A binder at this site has a mixed surface to satisfy. The target, a GGDEF domain-containing protein from Anaerostipes, presents helical segments and nearby loops in which greasy side chains alternate with acidic ones and with backbone groups able to form hydrogen bonds. The binder, a nanobody of 123 residues, has to cover the nonpolar parts without leaving the polar parts buried and unpaired. All structures and binding outcomes here are computational estimates, and none has been measured.

Target sequence: MFTGDKASARLFCMERDITELKQQQIKLKTSAMLDGSTGLYNKKTSEHMIRQRLGKQSEGQKYALFMIDIDDFKAINDSYGHMEGDAVIAQTALQLKKLFSPADITGRFGGDEFIVFFDEISDRKEIEEKAEKIKEMLRSAGMNVSFSVGIAVSEGRNMTFEVLYKKADSALYATKQRGKDGYTIYTVSEV

Starting nanobody: QVQLVESGGGLVQAGGSLRLSCAASGRSISRYNMGWFRQAPGKERESVAAIGALTGFTHYADSVKGRFTISRDNSKNTVYLQMNSLKPEDTAVYYCAALKNGDYLTVENVDYWGQGTQVTVSS

The two are predicted to dock like this:
Amino acid sequence: MFTGDKASARLFCMERDITELKQQQIKLKTSAMLDGSTGLYNKKTSEHMIRQRLGKQSEGQKYALFMIDIDDFKAINDSYGHMEGDAVIAQTALQLKKLFSPADITGRFGGDEFIVFFDEISDRKEIEEKAEKIKEMLRSAGMNVSFSVGIAVSEGRNMTFEVLYKKADSALYATKQRGKDGYTIYTVSEV
Amino acid sequence: QVQLVESGGGLVQAGGSLRLSCAASGRSISRYNMGWFRQAPGKERESVAAIGALTGFTHYADSVKGRFTISRDNSKNTVYLQMNSLKPEDTAVYYCAALKNGDYLTVENVDYWGQGTQVTVSS
Repeated sequence: MFTGDKASARLFCMERDITELKQQQIKLKTSAMLDGSTGLYNKKTSEHMIRQRLGKQSEGQKYALFMIDIDDFKAINDSYGHMEGDAVIAQTALQLKKLFSPADITGRFGGDEFIVFFDEISDRKEIEEKAEKIKEMLRSAGMNVSFSVGIAVSEGRNMTFEVLYKKADSALYATKQRGKDGYTIYTVSEV
Repeated sequence: QVQLVESGGGLVQAGGSLRLSCAASGRSISRYNMGWFRQAPGKERESVAAIGALTGFTHYADSVKGRFTISRDNSKNTVYLQMNSLKPEDTAVYYCAALKNGDYLTVENVDYWGQGTQVTVSS
């Protein structure tokens, strides 16, 4: 034990400086992973986390990729202004966080486009229930805003993000072609 | 044309409460961002509160945050301002406003004004 107060004060100051540096590093890493306006994972982080999660799936374990677009988002901005458009984006992110757990991967892929990776699914009805809740989540909050959703469902270890994403994107396009405000679910087989 | 008529103003002691109402006619206000503005004698008209038509999100001037609450009831074509913990500096003519789009905080973004209602807060 030091008898001099000077040596103890110096060591204590050094420990405080190291703690502050670690906290600054955590803030920098966190900001690099998140979309600044919504707090959801950004596109690159979402892709990385999904690729890692796909590699950890057990045989027979089901999962789904949701691609979610705000319908007519340009028209919302044109009719109500960009402050209302930004509020719609913020509320969408908030509602997605409520519908999915922190264990799910929820990200923002673009201005009005969102993505969710939902795994540990035992029953296809769980996917349909999530899809229906996404479809209604802003209307249930009193906003007349709808979504187009594309969903790719798969299982097992051999799926890549690129294949799953292309299929979910194709499903999203089909939803938009049917008049928006809805969802399309495709099942993806491994090859 | 939207016509806006404010009511509920009056004289109140500091610390008191008032609820302003803004009844709209002519057209539905459901598509308008709505706001309350105020103008004290010798001062410029300033934004007090606003509420978004689509989202219902609210915005408040710093001087009234935590004390005032804006709300709307589209079925009654009416906007409200609940004013609590009133201070003498809240004394002003209060105006209801209908906005289309753009910045809620400026008088230049107002399409329609109400006639105003006087609020006087005494010490």

Numbering runs sequentially along each chain and follows no antibody scheme. Every mutation is in the nanobody, in or beside its binding loops, CDR1 to CDR3. Each candidate is made from and compared with the incumbent, the best design so far.

## Candidate 1: Thr55, Phe57 and Tyr104

The mutations are Thr55 to Leu, Phe57 to Ala and Tyr104 to Phe. In CDR2, Thr55 hydrogen-bonds to the target's Glu84 through both backbone and side chain and lies against Ala87 and Met143, while Phe57 covers Ala87 and Gln91. In CDR3, Tyr104 rests on the target's Met83.

Given these mutations, the candidate is expected to fall short of the incumbent in binding. It cannot be placed reliably on the target. Losing the threonine hydroxyl or the ring at position 57 could matter, but the causes cannot be separated.

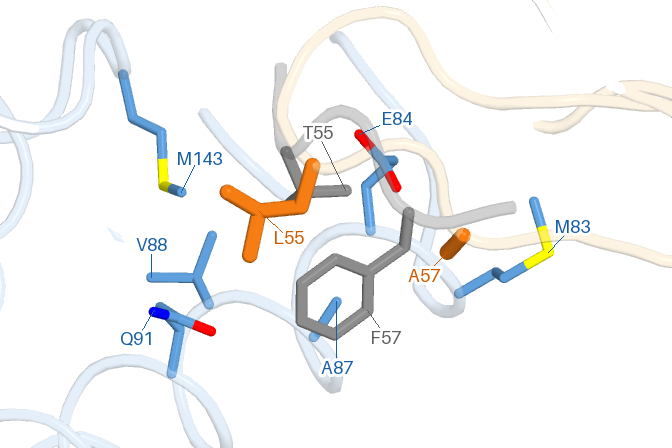
Thr55 to Leu and Phe57 to Ala near Glu84, Ala87, Gln91 and Met143, with old side chains gray, new ones orange and target residues blue. Each close-up shows one of several predicted models, with close polar atoms joined by dashes; the text goes by what most predictions agree on, which may be fewer bonds.

## Candidate 2: Gly52, Asp103 and Tyr104

Gly52 to Ile is combined with Asp103 to Tyr and Tyr104 to Arg. Gly52, in CDR2, grazes the target's Glu84. Asp103 brushes the target's Met83, which Tyr104 contacts more fully.

With these changes, the binder is predicted to grip far worse, and no dependable complex emerges. Two small residues have become bulky and a positive charge has arrived beside a methionine, so crowding and mismatched polarity are both plausible.

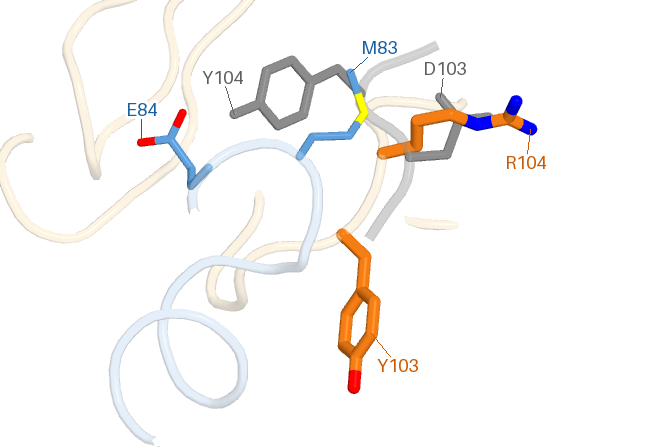
Asp103 to Tyr and Tyr104 to Arg near the target's Met83 and Glu84, with the candidate laid onto the earlier pose.

## Candidate 3: Leu54

Consider Leu54 to Gln. This CDR2 leucine nestles among the target's Ile76, Tyr80, Val88 and Val145, and its backbone hydrogen-bonds to Glu84.

The mutation badly hurts predicted binding, leaving the nanobody's position uncertain. Glutamine is close to leucine in size, but its amide needs hydrogen-bond partners, which such a hydrophobic pocket probably cannot supply.

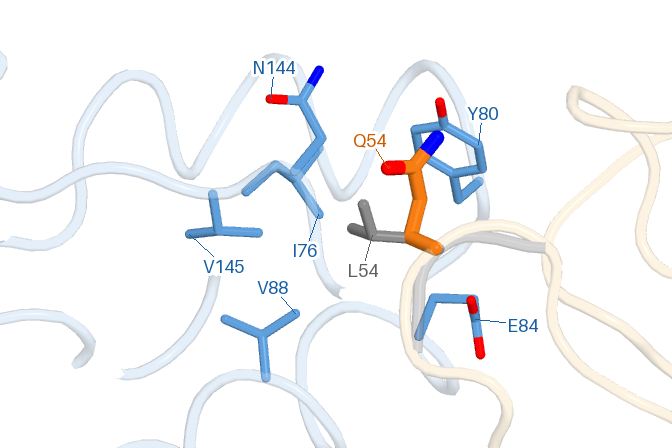
Leu54 to Gln among the target's Ile76, Tyr80, Val88 and Val145, superimposed on the earlier pose.

## Candidate 4: Arg31, Phe57 and Lys100

The mutations are Arg31 to Ile, Phe57 to Ile and Lys100 to Ile. Arg31, in CDR1, skims the target's Ser79 and Tyr80, and Phe57 lies over Ala87 and Gln91. Lys100, in CDR3, makes no consistent contact.

The model suggests that this set enhances recognition, and it becomes the incumbent. Ile31 has no regular partner, Ile57 keeps the contact with Gln91, and Ile100 just reaches Ser79 and Tyr80. Replacing two flexible cations with nonpolar groups may suit this edge of the site, though no single mutation can be credited from this comparison.

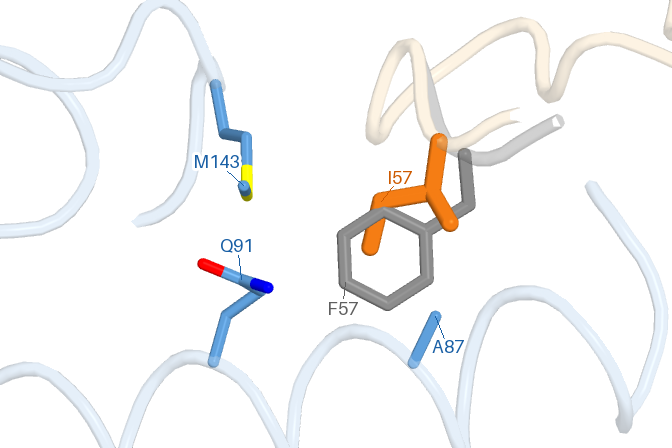
Phe57 to Ile beside the target's Ala87, Gln91 and Met143.

## Candidate 5: Gly52

Gly52 to Glu puts an acidic side chain on a residue that only lightly meets the target's Glu84.

The candidate is expected to fall far short of the incumbent, and its binding arrangement is unresolved. Glycine may be there because a side chain has no room, and a carboxylate near Glu84 would add repulsion to the crowding.

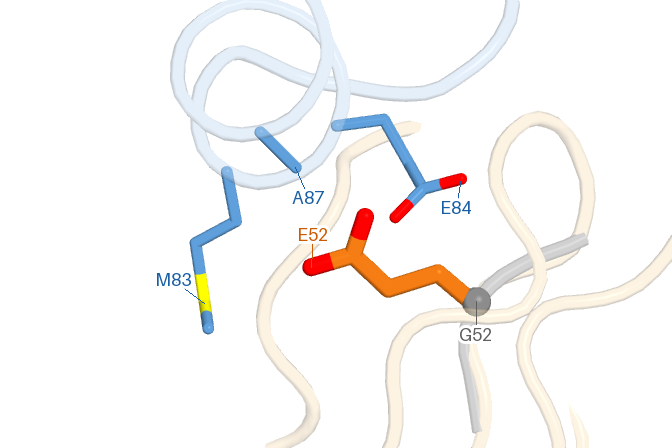
Gly52 to Glu near the target's Met83, Glu84 and Ala87, overlaid on the earlier pose.

## Candidate 6: Gly102

Gly102 to Leu alters a CDR3 residue in glancing contact with the target's Tyr80 and Gly81.

With leucine here, the binder is predicted to grip better, and it takes over as incumbent. Leu102 lies against the target's Met83 and forms backbone-to-backbone hydrogen bonds with Tyr80 and Met83. The nanobody's Asp103 now bonds to the backbone of His82, Asn101 meets Gly81, and Ile57 regains Ala87. Asp103 and Tyr104 give up their packing against Met83, and Tyr104 loses a hydrogen bond to Glu84. Leucine probably both covers the methionine and restricts the loop to a shape that pairs with the target's backbone.

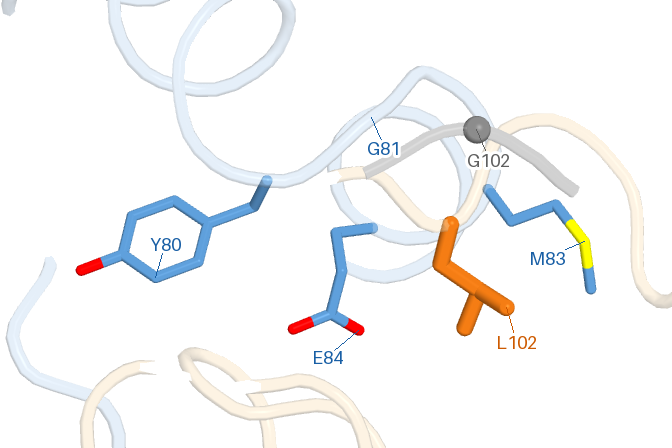
Gly102 to Leu beside the target's Tyr80, Gly81, Met83 and Glu84.

## Candidate 7: Leu54, Asp103 and Tyr104

Take Leu54 to Met, Asp103 to Ser and Tyr104 to Phe together. Leu54 currently contacts the target's Ile76, Tyr80, Asn144 and Val145. Asp103 hydrogen-bonds to both the backbone and side chain of His82, and Tyr104 grazes Met83.

The combination greatly harms predicted binding. Met54 stays in the pocket but misses Asn144, Ser103 keeps only the bond to the His82 backbone, and Phe104 still grazes Met83. The nanobody's Asn101 also slips off Tyr80 and Gly81. Modest losses in both loops may be adding up.

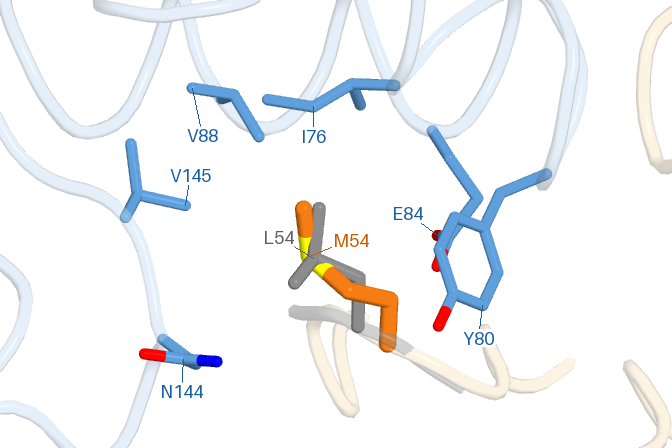
Leu54 to Met among the target's Ile76, Tyr80, Asn144 and Val145.

## Candidate 8: Asn33, Gly52 and Leu105

The mutations are Asn33 to Lys, Gly52 to Arg and Leu105 to Tyr. Asn33, in CDR1, hydrogen-bonds to the backbone of the target's Tyr80. Gly52 sits just against Glu84, and Leu105 just against Met83.

The model suggests that these changes severely hinder recognition, and it finds no trustworthy placement. Arginine might seem a natural partner for Glu84, but opposite charges help only if the side chain fits. The other two mutations could equally be responsible.

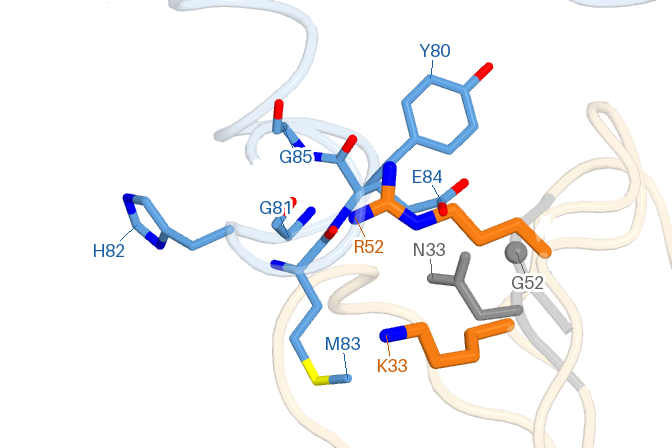
Gly52 to Arg and Asn33 to Lys near the target's Tyr80, Met83 and Glu84, shown on the earlier pose.

## Candidate 9: Ile100

Ile100 to Lys restores the starting residue where isoleucine brushes the target's Ser79 and Tyr80.

Given lysine, the candidate is expected to bind less well than the incumbent. Lys100 reaches only Ser79. The nanobody's Asn101 leaves Tyr80 and Gly81 and Ile57 leaves Gln91, although Thr55 gains Val88 and Asp103 gains Gly81 and His82. Ile100 thus seems to contribute indirectly, perhaps by positioning CDR3.

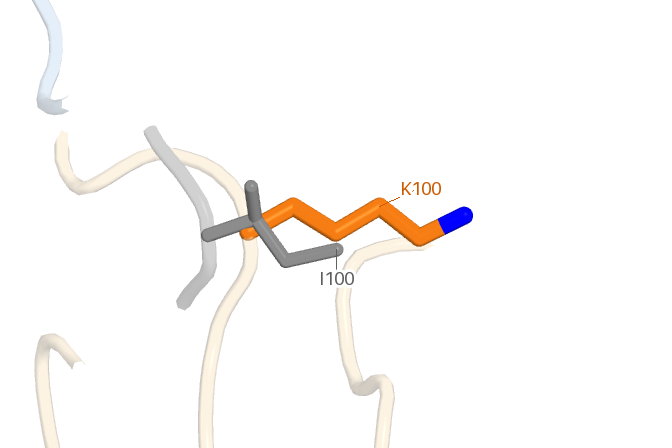
Ile100 to Lys, with no target residue close enough to be drawn.

## Candidate 10: Ile100

Ile100 to Val removes one carbon from the same residue at the fringe of the target's Ser79 and Tyr80.

With valine, the binder's predicted grip is weaker. The same faint contacts persist, so they do not explain the loss. Isoleucine's extra bulk may help support the loop, in which case nonpolar character alone is insufficient.

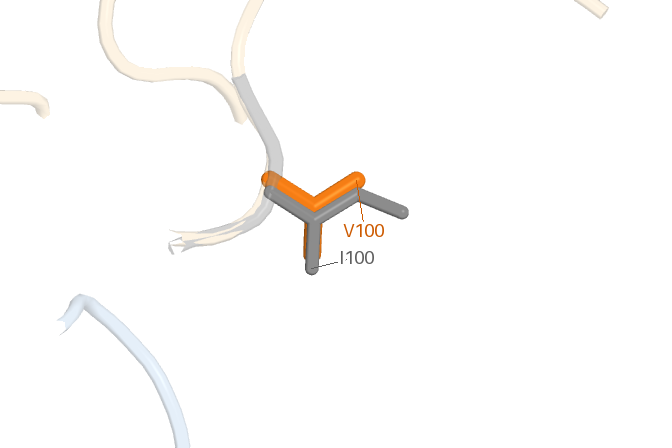
Ile100 to Val, with no target residue near enough to appear.

## Candidate 11: Ala53, Thr55 and Tyr104

Consider Ala53 to Gly, Thr55 to Ile and Tyr104 to Glu. Ala53 leans on the target's Tyr80 and bonds to Glu84 through its backbone. Thr55 offers Glu84 both its backbone and its hydroxyl, and Tyr104 skims Met83.

Together they hurt predicted binding by a wide margin. Gly53 retains only faint contacts, Ile55 adds Val88 but lacks the hydroxyl bond, and Glu104 has no steady partner. The backbones of the nanobody's Gly56 and Ile57 now bond to Glu84, and Leu102 touches it, but Asn101 loses Tyr80 and Gly81 and Ile57 loses Gln91. The new contacts apparently do not repay the losses.

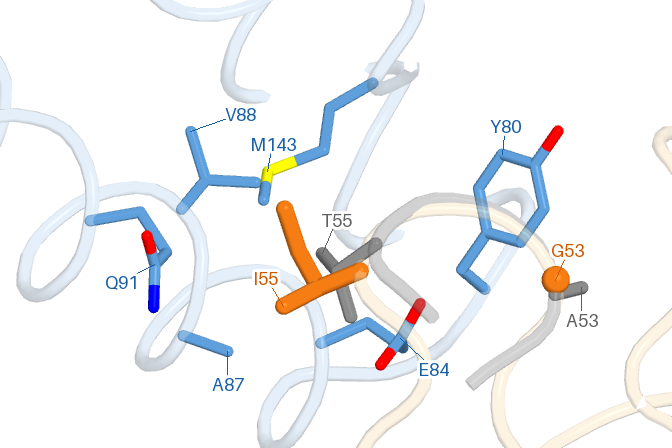
Thr55 to Ile and Ala53 to Gly near the target's Tyr80, Glu84, Ala87 and Val88.

## Candidate 12: Ile57

Ile57 to Val shortens the side chain lying across the target's Ala87 and Gln91.

The model suggests that recognition is about the same, and the incumbent stays. Val57 keeps both contacts, so this patch of helix appears to need only a modest nonpolar cover.

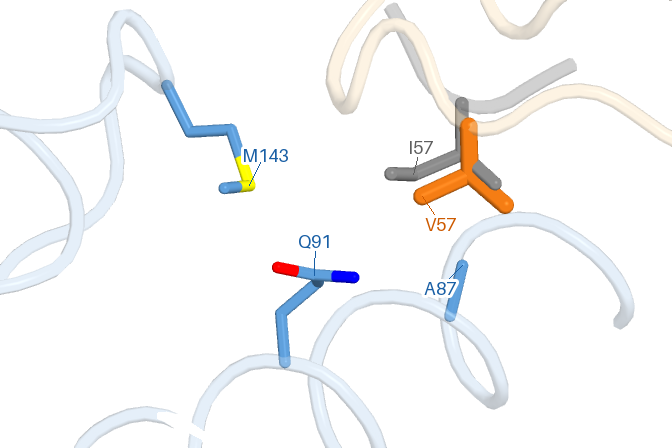
Ile57 to Val beside the target's Ala87, Gln91 and Met143.

## Candidate 13: Tyr104

Tyr104 to Ser replaces a ring that now makes only marginal contact with the target's Met83.

Given serine, the candidate is expected to surpass the incumbent, and it is carried forward. Ser104 has the same marginal contact, leaving the gain unexplained at the interface. With Leu102 covering the methionine, the ring may have become needless bulk.

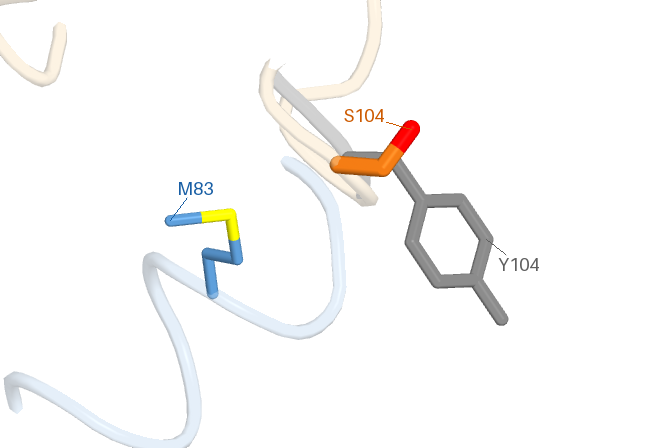
Tyr104 to Ser beside the target's Met83.

## Candidate 14: Ile100

Ile100 to Lys is now made with Ser104 present. The isoleucine still grazes the target's Ser79 and Tyr80.

With lysine, this binder is predicted to grip far worse. Lys100 again reaches only Ser79. The nanobody's Asp103 gains contacts from Gly81 to Met83, but Leu102 loses its backbone bond to Met83, Leu105 leaves that residue, and Ile57 leaves Gln91. Such distant changes support the idea that position 100 sets how the loop sits.

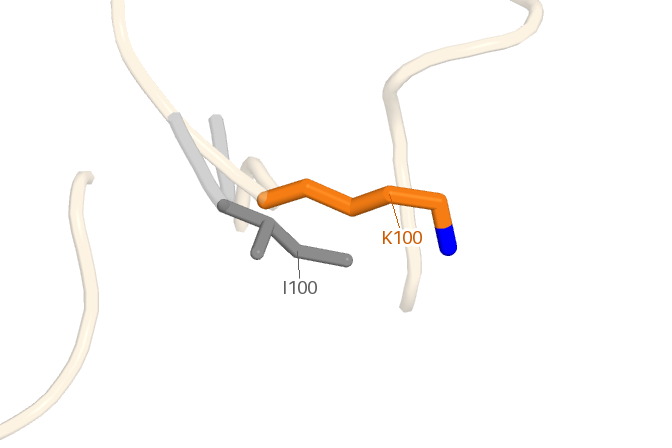
Ile100 to Lys in the Ser104 background, with no target residue within drawing range.

## Candidate 15: Leu54

Take Leu54 to Ile, an exchange of isomers. The leucine contacts the target's Ile76, Tyr80 and Val145 and bonds to Glu84 through its backbone.

The exchange is very damaging to predicted binding. Ile54 keeps Tyr80 and the backbone bond but loses Ile76 and Val145. Isoleucine branches nearer the backbone, which probably stops it filling the pocket. Shape appears to matter here as well as hydrophobicity.

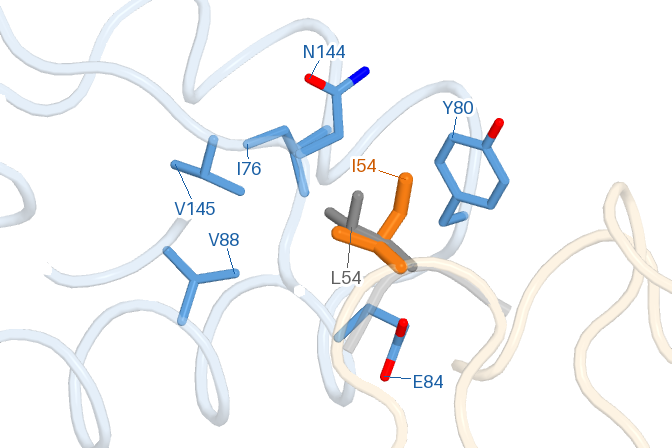
Leu54 to Ile among the target's Ile76, Tyr80, Val88 and Val145.

## Candidate 16: Leu102

Leu102 to Val shortens the residue that covers the target's Met83 and pairs with the backbone of Tyr80 and Met83.

The model suggests that valine hinders recognition. Val102 keeps these interactions and even adds a backbone bond to His82, while the nanobody's Asn101 loses Gly81. The smaller side chain may cover the methionine less well, and an extra hydrogen bond is no guarantee of improvement.

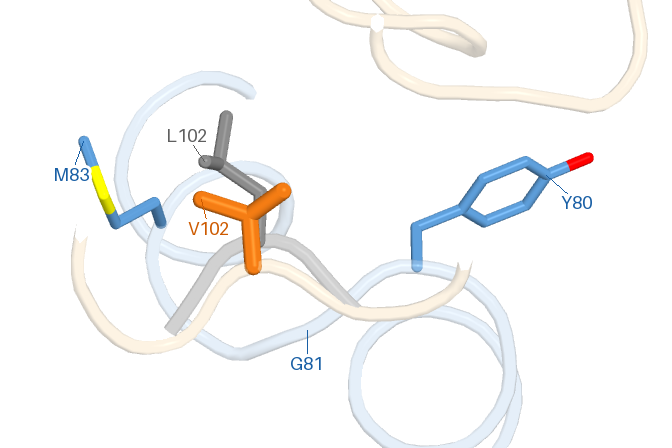
Leu102 to Val beside the target's Tyr80, Gly81 and Met83.

## Candidate 17: Gly52

Gly52 to Asp introduces a short acidic side chain where glycine skims the target's Glu84.

The candidate is expected to fall well short of the incumbent, with no credible docked arrangement. Every replacement tried here, whether acidic, basic or nonpolar, fares similarly, which points to lack of space. Only the acidic ones were tested alone, however, so repulsion may also contribute.

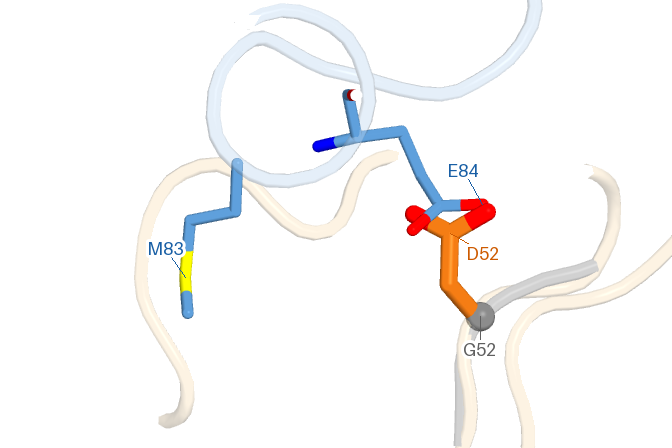
Gly52 to Asp near the target's Met83 and Glu84, placed on the earlier pose.

## What the target wants

The best design is candidate 13, carrying Arg31 to Ile, Phe57 to Ile, Lys100 to Ile, Gly102 to Leu and Tyr104 to Ser. It is predicted to bind far better than the starting nanobody, with moderate confidence in the modelled interface.

Final nanobody: QVQLVESGGGLVQAGGSLRLSCAASGRSISIYNMGWFRQAPGKERESVAAIGALTGITHYADSVKGRFTISRDNSKNTVYLQMNSLKPEDTAVYYCAALINLDSLTVENVDYWGQGTQVTVSS

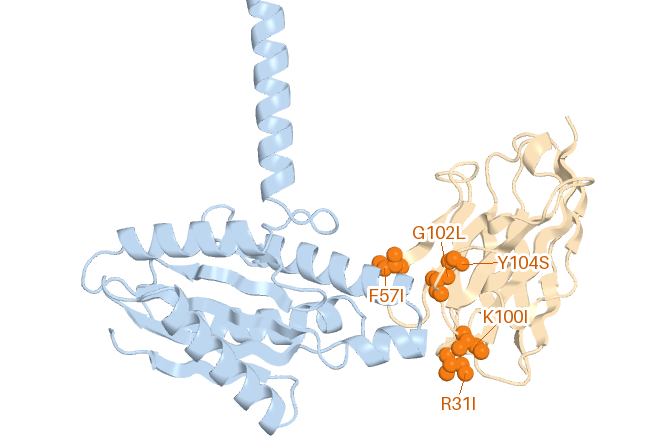
The final complex, with the target pale blue, the nanobody pale orange and side chains that differ from the start as orange spheres.

In CDR2, the predictions favor leucine at position 54, filling the pocket formed by the target's Ile76, Tyr80 and Val145. They favor glycine at 52 and accept isoleucine or valine at 57. The nanobody's Ala53, Leu54 and Thr55 all hydrogen-bond to the target's Glu84, and its Asn33 to the Tyr80 backbone, although positions 33, 53 and 55 were never varied alone.

In CDR3, they favor leucine at 102, pairing with the target's backbone and sharing Met83 with the nanobody's His59 and Leu105. Asp103 engages the target's His82, isoleucine is preferred at 100, and serine is preferred to tyrosine at 104. The predictions weigh against adding a side chain at 52, a polar or differently branched residue at 54, lysine at 100, and shortening either 100 or 102 to valine.